Reading the interface between a minibinder and a DUF4240 protein

The binder covers a surface of helices and loops in which aromatic side chains mingle with acidic and basic ones. That surface belongs to a DUF4240 domain-containing protein from Flavobacteriaceae, and the sequence shown may be one domain of it. All structures here are computed, and every verdict on binding comes from a prediction, not a measurement.

Target sequence: MRDIINTYIKTEDSAVLKKFKYQKNNQWDDTYWDRSELIFELYNDFDSTHKALIKWLINEEMKGIEIELPTETLQVCAYMIYKIMDMSDIYDLFNIKFGAGTDLQCAIDTELIFGLDKERTKKYLKENPSEESNEILDCIKHYESFKTAVYRSREEYITYFETRRINMLKTDFEDVKDYLKK

Starting binder sequence: SIAEGHEAVQDLAVDLNSGWKMGVHIVRAKARKKGGKKAEEEAEAEAKRIKKVYADLVQQVLDAGDATPDPDTDTVAPFRDEFENLRDRLYS

Structure prediction before any mutation:
């Protein structure tokens, strides 16, 4: 599995990813388990050189929303982008949380929308005006309107995800696998 | 403690999302094993029911969290109890 990752990074040849491409078949995805294995292997050791691969995986995972595929691995991918992000990745994170209806809105944590830092993100969006930038700004203002909500800082969220959320996601993933993969 | 209150709402919402998706696919897998058009139609009808029940529960959890100044495990406990009962009935 790690050999496939290293080959893709070295060559940028998407042909090595063929066995992980979403394949809808009778309300399931024939490659979902292989792609999930790749995602968890990548989580064990990833950095900014893997960003293009993680985005490719997100695009394949998002296709599964149409058949209600489990989203634990997509949540891991979203976290990986968040961990290695630059400011311009905020648009991809916003699209993951909100771009596929309500399925992911609950599953993708609000802290990801704040990016590297809530105030820096707002400044970046104001300095790069667009319809999408305004939507994200309005979203951040909406979360700020919850006077009693206390959202984690980036460091607090990374600690939370890597010590707690990832273990919940792995447990849920294995439960789904035990029931479905006969 | 602030993280714990925030975590309790988030953790249950994640579990609910996972639970209904697993329920949908269990029902579909049973229909594929049984075979036939009627079994598939019954499975999709049940999948729609499962999706609605869990979606309504997710919204209730989020509403309770948003309405509570300092949500914690007690805030979400009734909804976790309801989730576990639904899950047990579905997977039994």
């Amino acid at each position: 599995m790690r050999d496939i990752i290293n080959t893709y990074i070295k060559t940028e040849d998407s042909a090595v990813l063929k066995k992980f491409k979403y394949q809808k078949n009778n309300q399931w995805d024939d490659t979902y388990w292989d792609r999930s294995e790749l995602i968890f292997e990548l989580y064990n050791d990833f950095d900014s050189t893997h960003k293009a691969l993680i985005k490719w995986l997100i695009n394949e995972e998002m296709k599964g929303i149409e058949i209600e595929l489990p989203t634990e691995t997509l949540q891991v991918c979203a976290y990986m982008i968040y961990k290695i992000m630059d400011m311009s990745d905020i648009y991809d994170l916003f699209n993951i949380k909100f771009g596929a209806g309500t399925d992911l809105q609950c599953a993708i944590d609000t802290e990801l929308i704040f990016g590297l830092d809530k105030e820096r993100t707002k400044k970046y969006l104001k300095e790069n005006p667009s319809e999408e930038s305004n939507e994200i700004l309005d979203c951040i203002k909406h979360y700020e309107s919850f006077k009693t909500a206390v959202y984690r800082s980036r460091e607090e969220y990374i600690t939370y995800f890597e010590t707690r959320r990832i273990n919940m996601l792995k447990t849920d993933f294995e439960d789904v696998k035990d029931y479905l993969k006969k | 403690s602030i993280a714990e209150g925030h975590e309790a709402v988030q953790d249950l919402a994640v579990d609910l999302n996972s639970g209904w998706k697993m329920g949908v696919h269990i029902v579909r897998a049973k229909a594929r094993k049984k075979g036939g058009k009627k079994a598939e139609e019954e499975a999709e009808a049940e999948a729609k029911r499962i999706k609605k029940v869990y979606a309504d529960l997710v919204q209730q959890v989020l509403d309770a969290g948003d309405a509570t100044p300092d949500p914690d495990t007690d805030t979400v406990a009734p909804f976790r109890d309801e989730f576990e009962n639904l899950r047990d009935r579905l997977y039994s």

The binder has 92 residues and three helices, with the first making most of the starting contacts. Each variant carries substitutions in the binder and is compared with the working design, the best one so far.

Would you keep the variant with p.Asp11Glu and p.Lys21Leu, or drop it?

Result: Drop it; predicted binding suffers greatly. In the binder's first helix, Asp11 forms a salt bridge with target Arg164 and a hydrogen bond with target Tyr160, while Lys21 pairs with target Asp103. Glutamate keeps its charge but reaches farther, and leucine cannot form a salt bridge. The variant yields no reliable model of the complex, so neither substitution can be singled out.

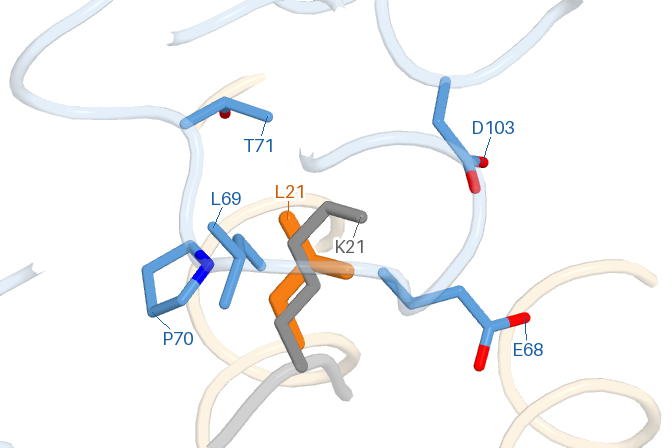
Binder p.Lys21Leu near target Glu68, Pro70, Thr71 and Asp103, with the old side chain gray, the new one orange and target residues blue. Dashes in these pictures mark polar contacts in a single prediction; the text follows the consensus of the predictions, so the two can differ.

Is the interaction with the target likely to be reinforced by p.Ile2Met and p.His6Phe?

Result: No, it is predicted to be undermined. At the start of the first helix, methionine reaches target Thr148 and Val150, where isoleucine has no steady partner. Phenylalanine rests against target Ala149 but cannot make histidine's hydrogen bond to the backbone of target Val150. Losing that bond may outweigh the added packing.

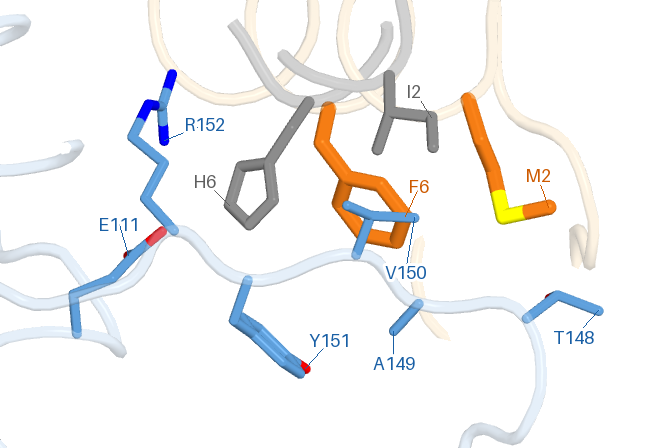
Binder p.Ile2Met and p.His6Phe beside target Thr148, Ala149 and Val150.

Is binding impaired by p.Asp15Gly and p.Arg28Gln?

Result: Yes, severely impaired in the prediction. Binder Asp15 sits near the like charge of target Asp172; glycine removes that repulsion but tends to destabilize helices. Farther along the same helix, binder Arg28 forms a salt bridge with target Glu68 and a hydrogen bond to the backbone of target Ile67, and glutamine gives up the charge. No dependable pose emerges, and either change could be responsible.

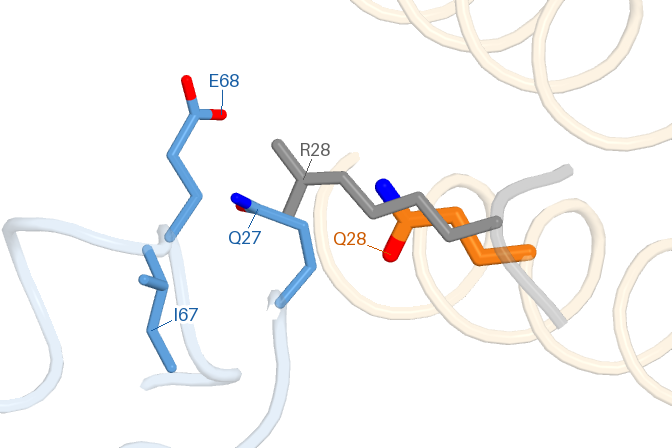
Binder p.Arg28Gln with target Gln27, Ile67 and Glu68.

Does the p.Met22Arg variant enhance binding to the target?

Result: Yes, it enhances predicted binding and becomes the working design. Methionine, midway along the first helix, lies against target Asp175, Val176 and Tyr179. Arginine still packs on target Val176 and adds salt bridges to target Glu72 and Asp172, so a long, positive side chain appears to suit this acidic neighborhood. The binder also shifts, losing its salt bridges to target Arg164 but easing the repulsion between binder Asp15 and target Asp172.

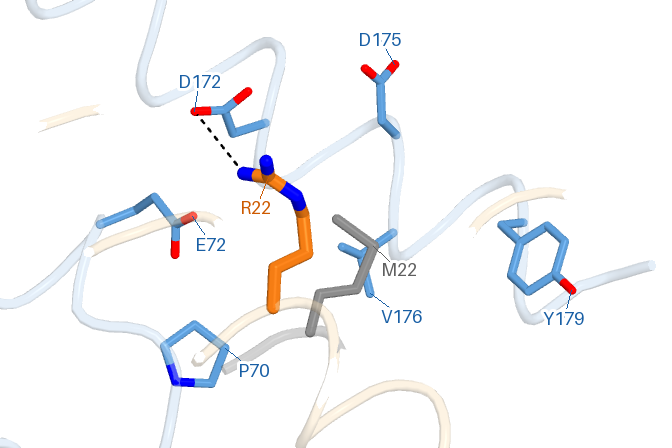
Binder p.Met22Arg among target Glu72, Asp172, Val176 and Tyr179.

Could you say whether the binder attaches better after p.His6Ser and p.Lys21Val?

Result: No, it is expected to attach far less well. Binder His6 now only grazes target Thr148, whereas binder Lys21 lies along target Leu69, Pro70 and Thr71 and pairs with target Asp103. Both replacements are shorter, and valine is uncharged and poorly suited to a helix. With no trustworthy placement of the binder, the cause stays uncertain.

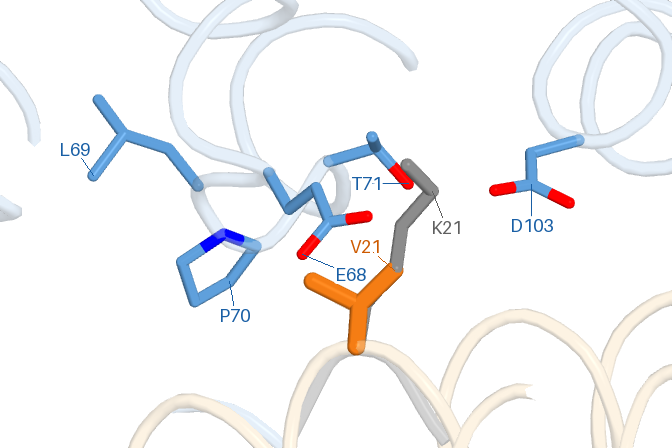
Binder p.Lys21Val near target Leu69, Pro70, Thr71 and Asp103.

Would you keep the variant with p.Lys21Leu and p.His25Phe, or drop it?

Result: Keep it; modelled binding improves, and both substitutions join the working design. Binder His25 touches target Trp28, Tyr32 and Pro70. Phenylalanine retains these and adds target Trp33, Leu69, Val176 and Leu180, a largely hydrophobic pocket that plausibly prefers a nonpolar ring. One turn away, binder Leu21 packs against target Glu68 in place of lysine's contacts. The salt bridge to target Asp103 is thus dispensable here, although the gain belongs to the pair.

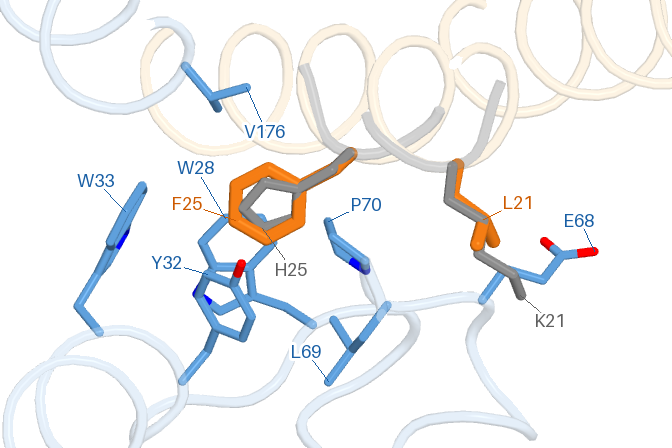
Binder p.Lys21Leu and p.His25Phe with target Trp28, Tyr32, Trp33, Glu68 and Val176.

Is the interaction likely to be reinforced by p.Asp70Glu and p.Tyr91Arg?

Result: No, the model suggests it is undermined. In a binder loop, Asp70 brushes target Thr148, and glutamate finds no lasting contact. In the third helix, Tyr91 rests on target Asp175 and Tyr179. Arginine keeps the latter and gains a backbone hydrogen bond with it, but no longer packs on the aspartate. Binder Arg87 also loses its salt bridge to target Asp175, so weaker contact there may contribute.

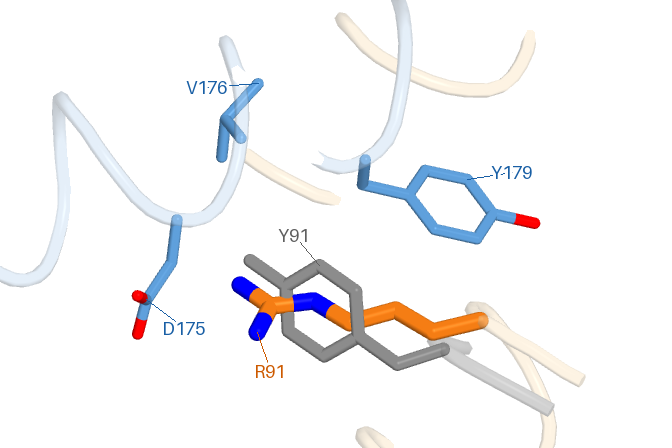
Binder p.Tyr91Arg beside target Asp175, Val176 and Tyr179.

Is binding impaired by p.Ala29Gln?

Result: No, predicted binding is preserved, and the working design keeps alanine. This first-helix residue touches target Trp28 and Leu180, while glutamine holds only the leucine. Target Trp28 also loses contact with binder Phe25 but gains binder Arg28 and Glu40 as partners. These exchanges seem to balance.

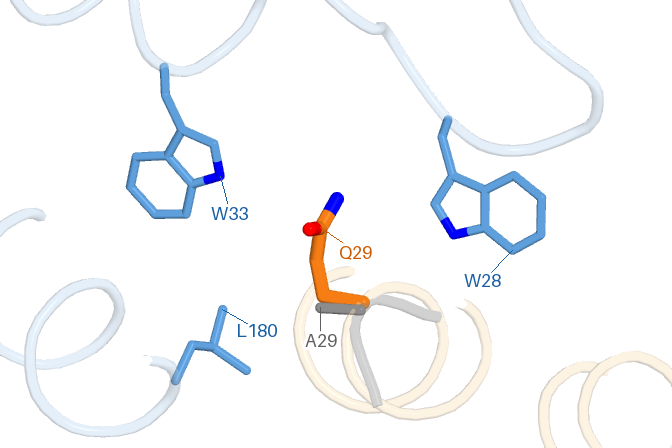
Binder p.Ala29Gln with target Trp28, Trp33 and Leu180.

Does the variant with p.Leu21Met and p.Lys33Phe enhance binding?

Result: No, it sharply reduces computed binding. The more flexible methionine trades leucine's contact with target Glu68 for target Thr71 and Asp103. Late in the first helix, lysine skims target Leu180, Lys181 and Lys182, while phenylalanine has no steady partner. These modest contact changes do not explain so large a drop.

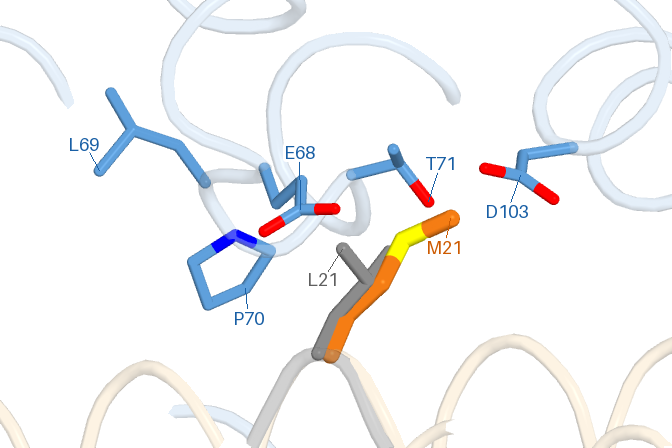
Binder p.Leu21Met near target Glu68, Thr71 and Asp103.

Could you say whether the binder attaches better after p.Glu7Leu and p.Val24Ala?

Result: No, it is predicted to attach less well. Binder Glu7 has no steady contact in the working design; leucine packs on target Arg152 but cannot complement its charge. Shortening binder Val24, also in the first helix, removes a light touch on target Glu68, and binder Lys51 loses its packing on that glutamate too. Thinner coverage there is one possible cause.

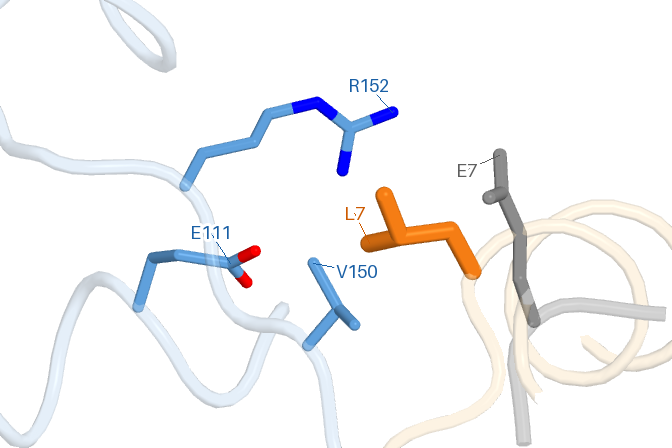
Binder p.Glu7Leu with target Glu111, Val150 and Arg152.

Would you keep the variant with p.Gly5Ala and p.Tyr91Arg, or drop it?

Result: Drop it; predicted binding suffers badly. Binder Gly5, early in the first helix, lies just within reach of target Phe146, where an added methyl group might crowd the fit. Arginine again replaces the ring that rests on target Asp175 and Tyr179. No convincing complex is obtained. Both variants with binder Arg91 fare worse, but neither tests it alone.

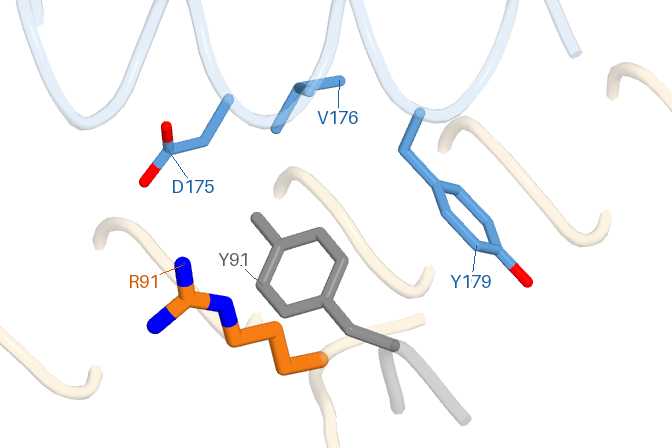
Binder p.Tyr91Arg, laid onto the working design's pose, beside target Asp175 and Tyr179.

Is the interaction likely to be reinforced by p.Asp70Asn?

Result: No, the prediction leaves it much as it is, and aspartate stays. Both side chains merely graze target Thr148 from the binder's loop. They are similar in shape, so the charge here seems to matter little.

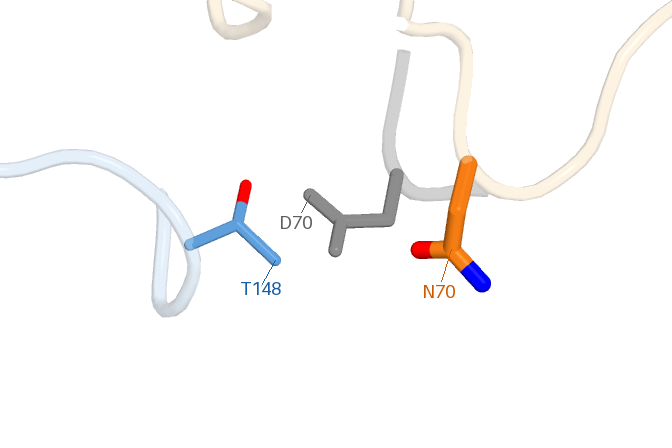
Binder p.Asp70Asn near target Thr148.

Is binding impaired by p.Ile2Thr and p.Leu90Phe?

Result: Not at all; predicted binding is enhanced, and both enter the working design. Threonine settles against target Thr148 and Val150, which isoleucine does not steadily reach. As the pose shifts, binder His6 packs on target Ala149 and Val150 and regains its hydrogen bond to the latter's backbone. In the third helix, leucine's faint contact with target Tyr179 disappears with phenylalanine. Closer seating on the target loop may explain the gain, but neither substitution is isolated.

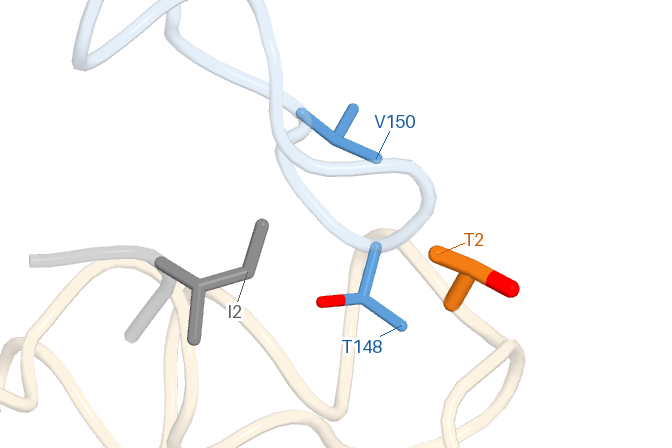
Binder p.Ile2Thr beside target Thr148 and Val150, with the old binder laid onto the new pose.

Does the p.Arg32Gln variant enhance binding?

Result: No, modelled binding is essentially unaltered, so arginine remains. Toward the end of the first helix, both side chains lie against target Trp28, but only arginine forms a salt bridge with target Asp30. That bridge apparently adds little.

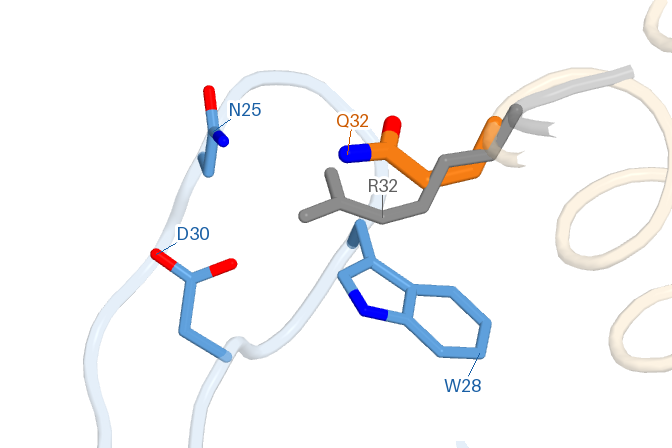
Binder p.Arg32Gln with target Asn25, Trp28 and Asp30.

Could you say whether the binder attaches better after p.Phe25Met and p.Lys51Phe?

Result: No, it is expected to attach much less well. Methionine stays in phenylalanine's pocket but no longer reaches target Trp33, Leu69 or Leu180. In the second helix, replacing Lys51 removes a salt bridge to target Glu68 and supplies no steady contact. Binder Thr2 and His6 also lose packing on the target loop. Any of these losses could contribute.

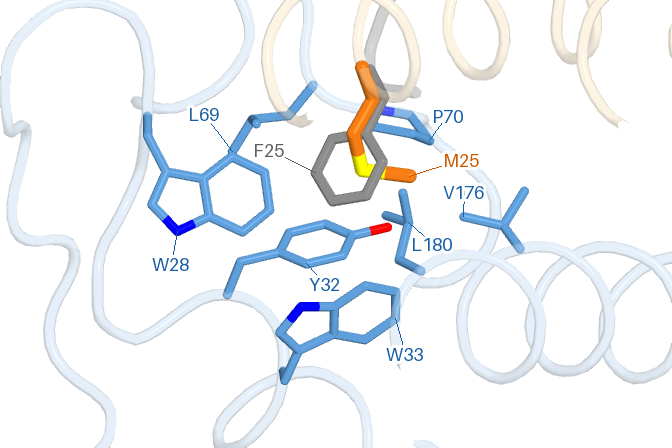
Binder p.Phe25Met among target Trp28, Tyr32, Trp33, Leu69, Val176 and Leu180.

The best design overall carries p.Ile2Thr, p.Lys21Leu, p.Met22Arg, p.His25Phe and p.Leu90Phe. Its interface is modelled with confidence, and its predicted binding is far better than that of the starting design.

Final binder sequence: STAEGHEAVQDLAVDLNSGWLRGVFIVRAKARKKGGKKAEEEAEAEAKRIKKVYADLVQQVLDAGDATPDPDTDTVAPFRDEFENLRDRFYS

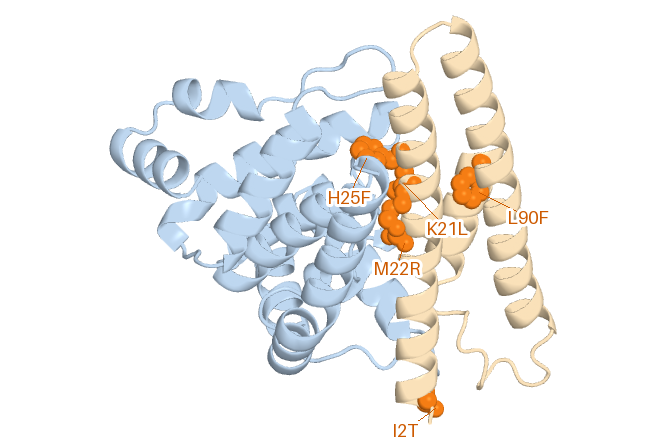
The whole final complex, with the target pale blue, the binder pale orange and side chains that differ from the start as orange spheres.

For this target, the predictions favor a first helix that matches both charge and shape. The clearest evidence is for a long, positive side chain at binder position 22, reaching target Glu72 and Asp172. Paired substitutions support a nonpolar aromatic ring at binder position 25, in the pocket lined by target Trp28, Tyr32 and Trp33, with leucine at binder position 21. They also support threonine at binder position 2 and a hydrogen-bonding histidine at binder position 6, against the target loop around Val150.

In the final model, positive binder residues Arg28, Lys51 and Arg89 surround target Glu68, while acidic binder residues Glu7, Asp11 and Glu82 meet target Arg152, Arg164 and Lys97, respectively. Binder positions 29, 32 and 70 tolerate the single substitutions tried, without predicted gain. With the caution that these changes come in pairs, the predictions argue against removing positive charges around target Glu68, replacing the ring at binder position 25 or 91, or giving up the hydrogen bond at binder position 6 for hydrophobic contact.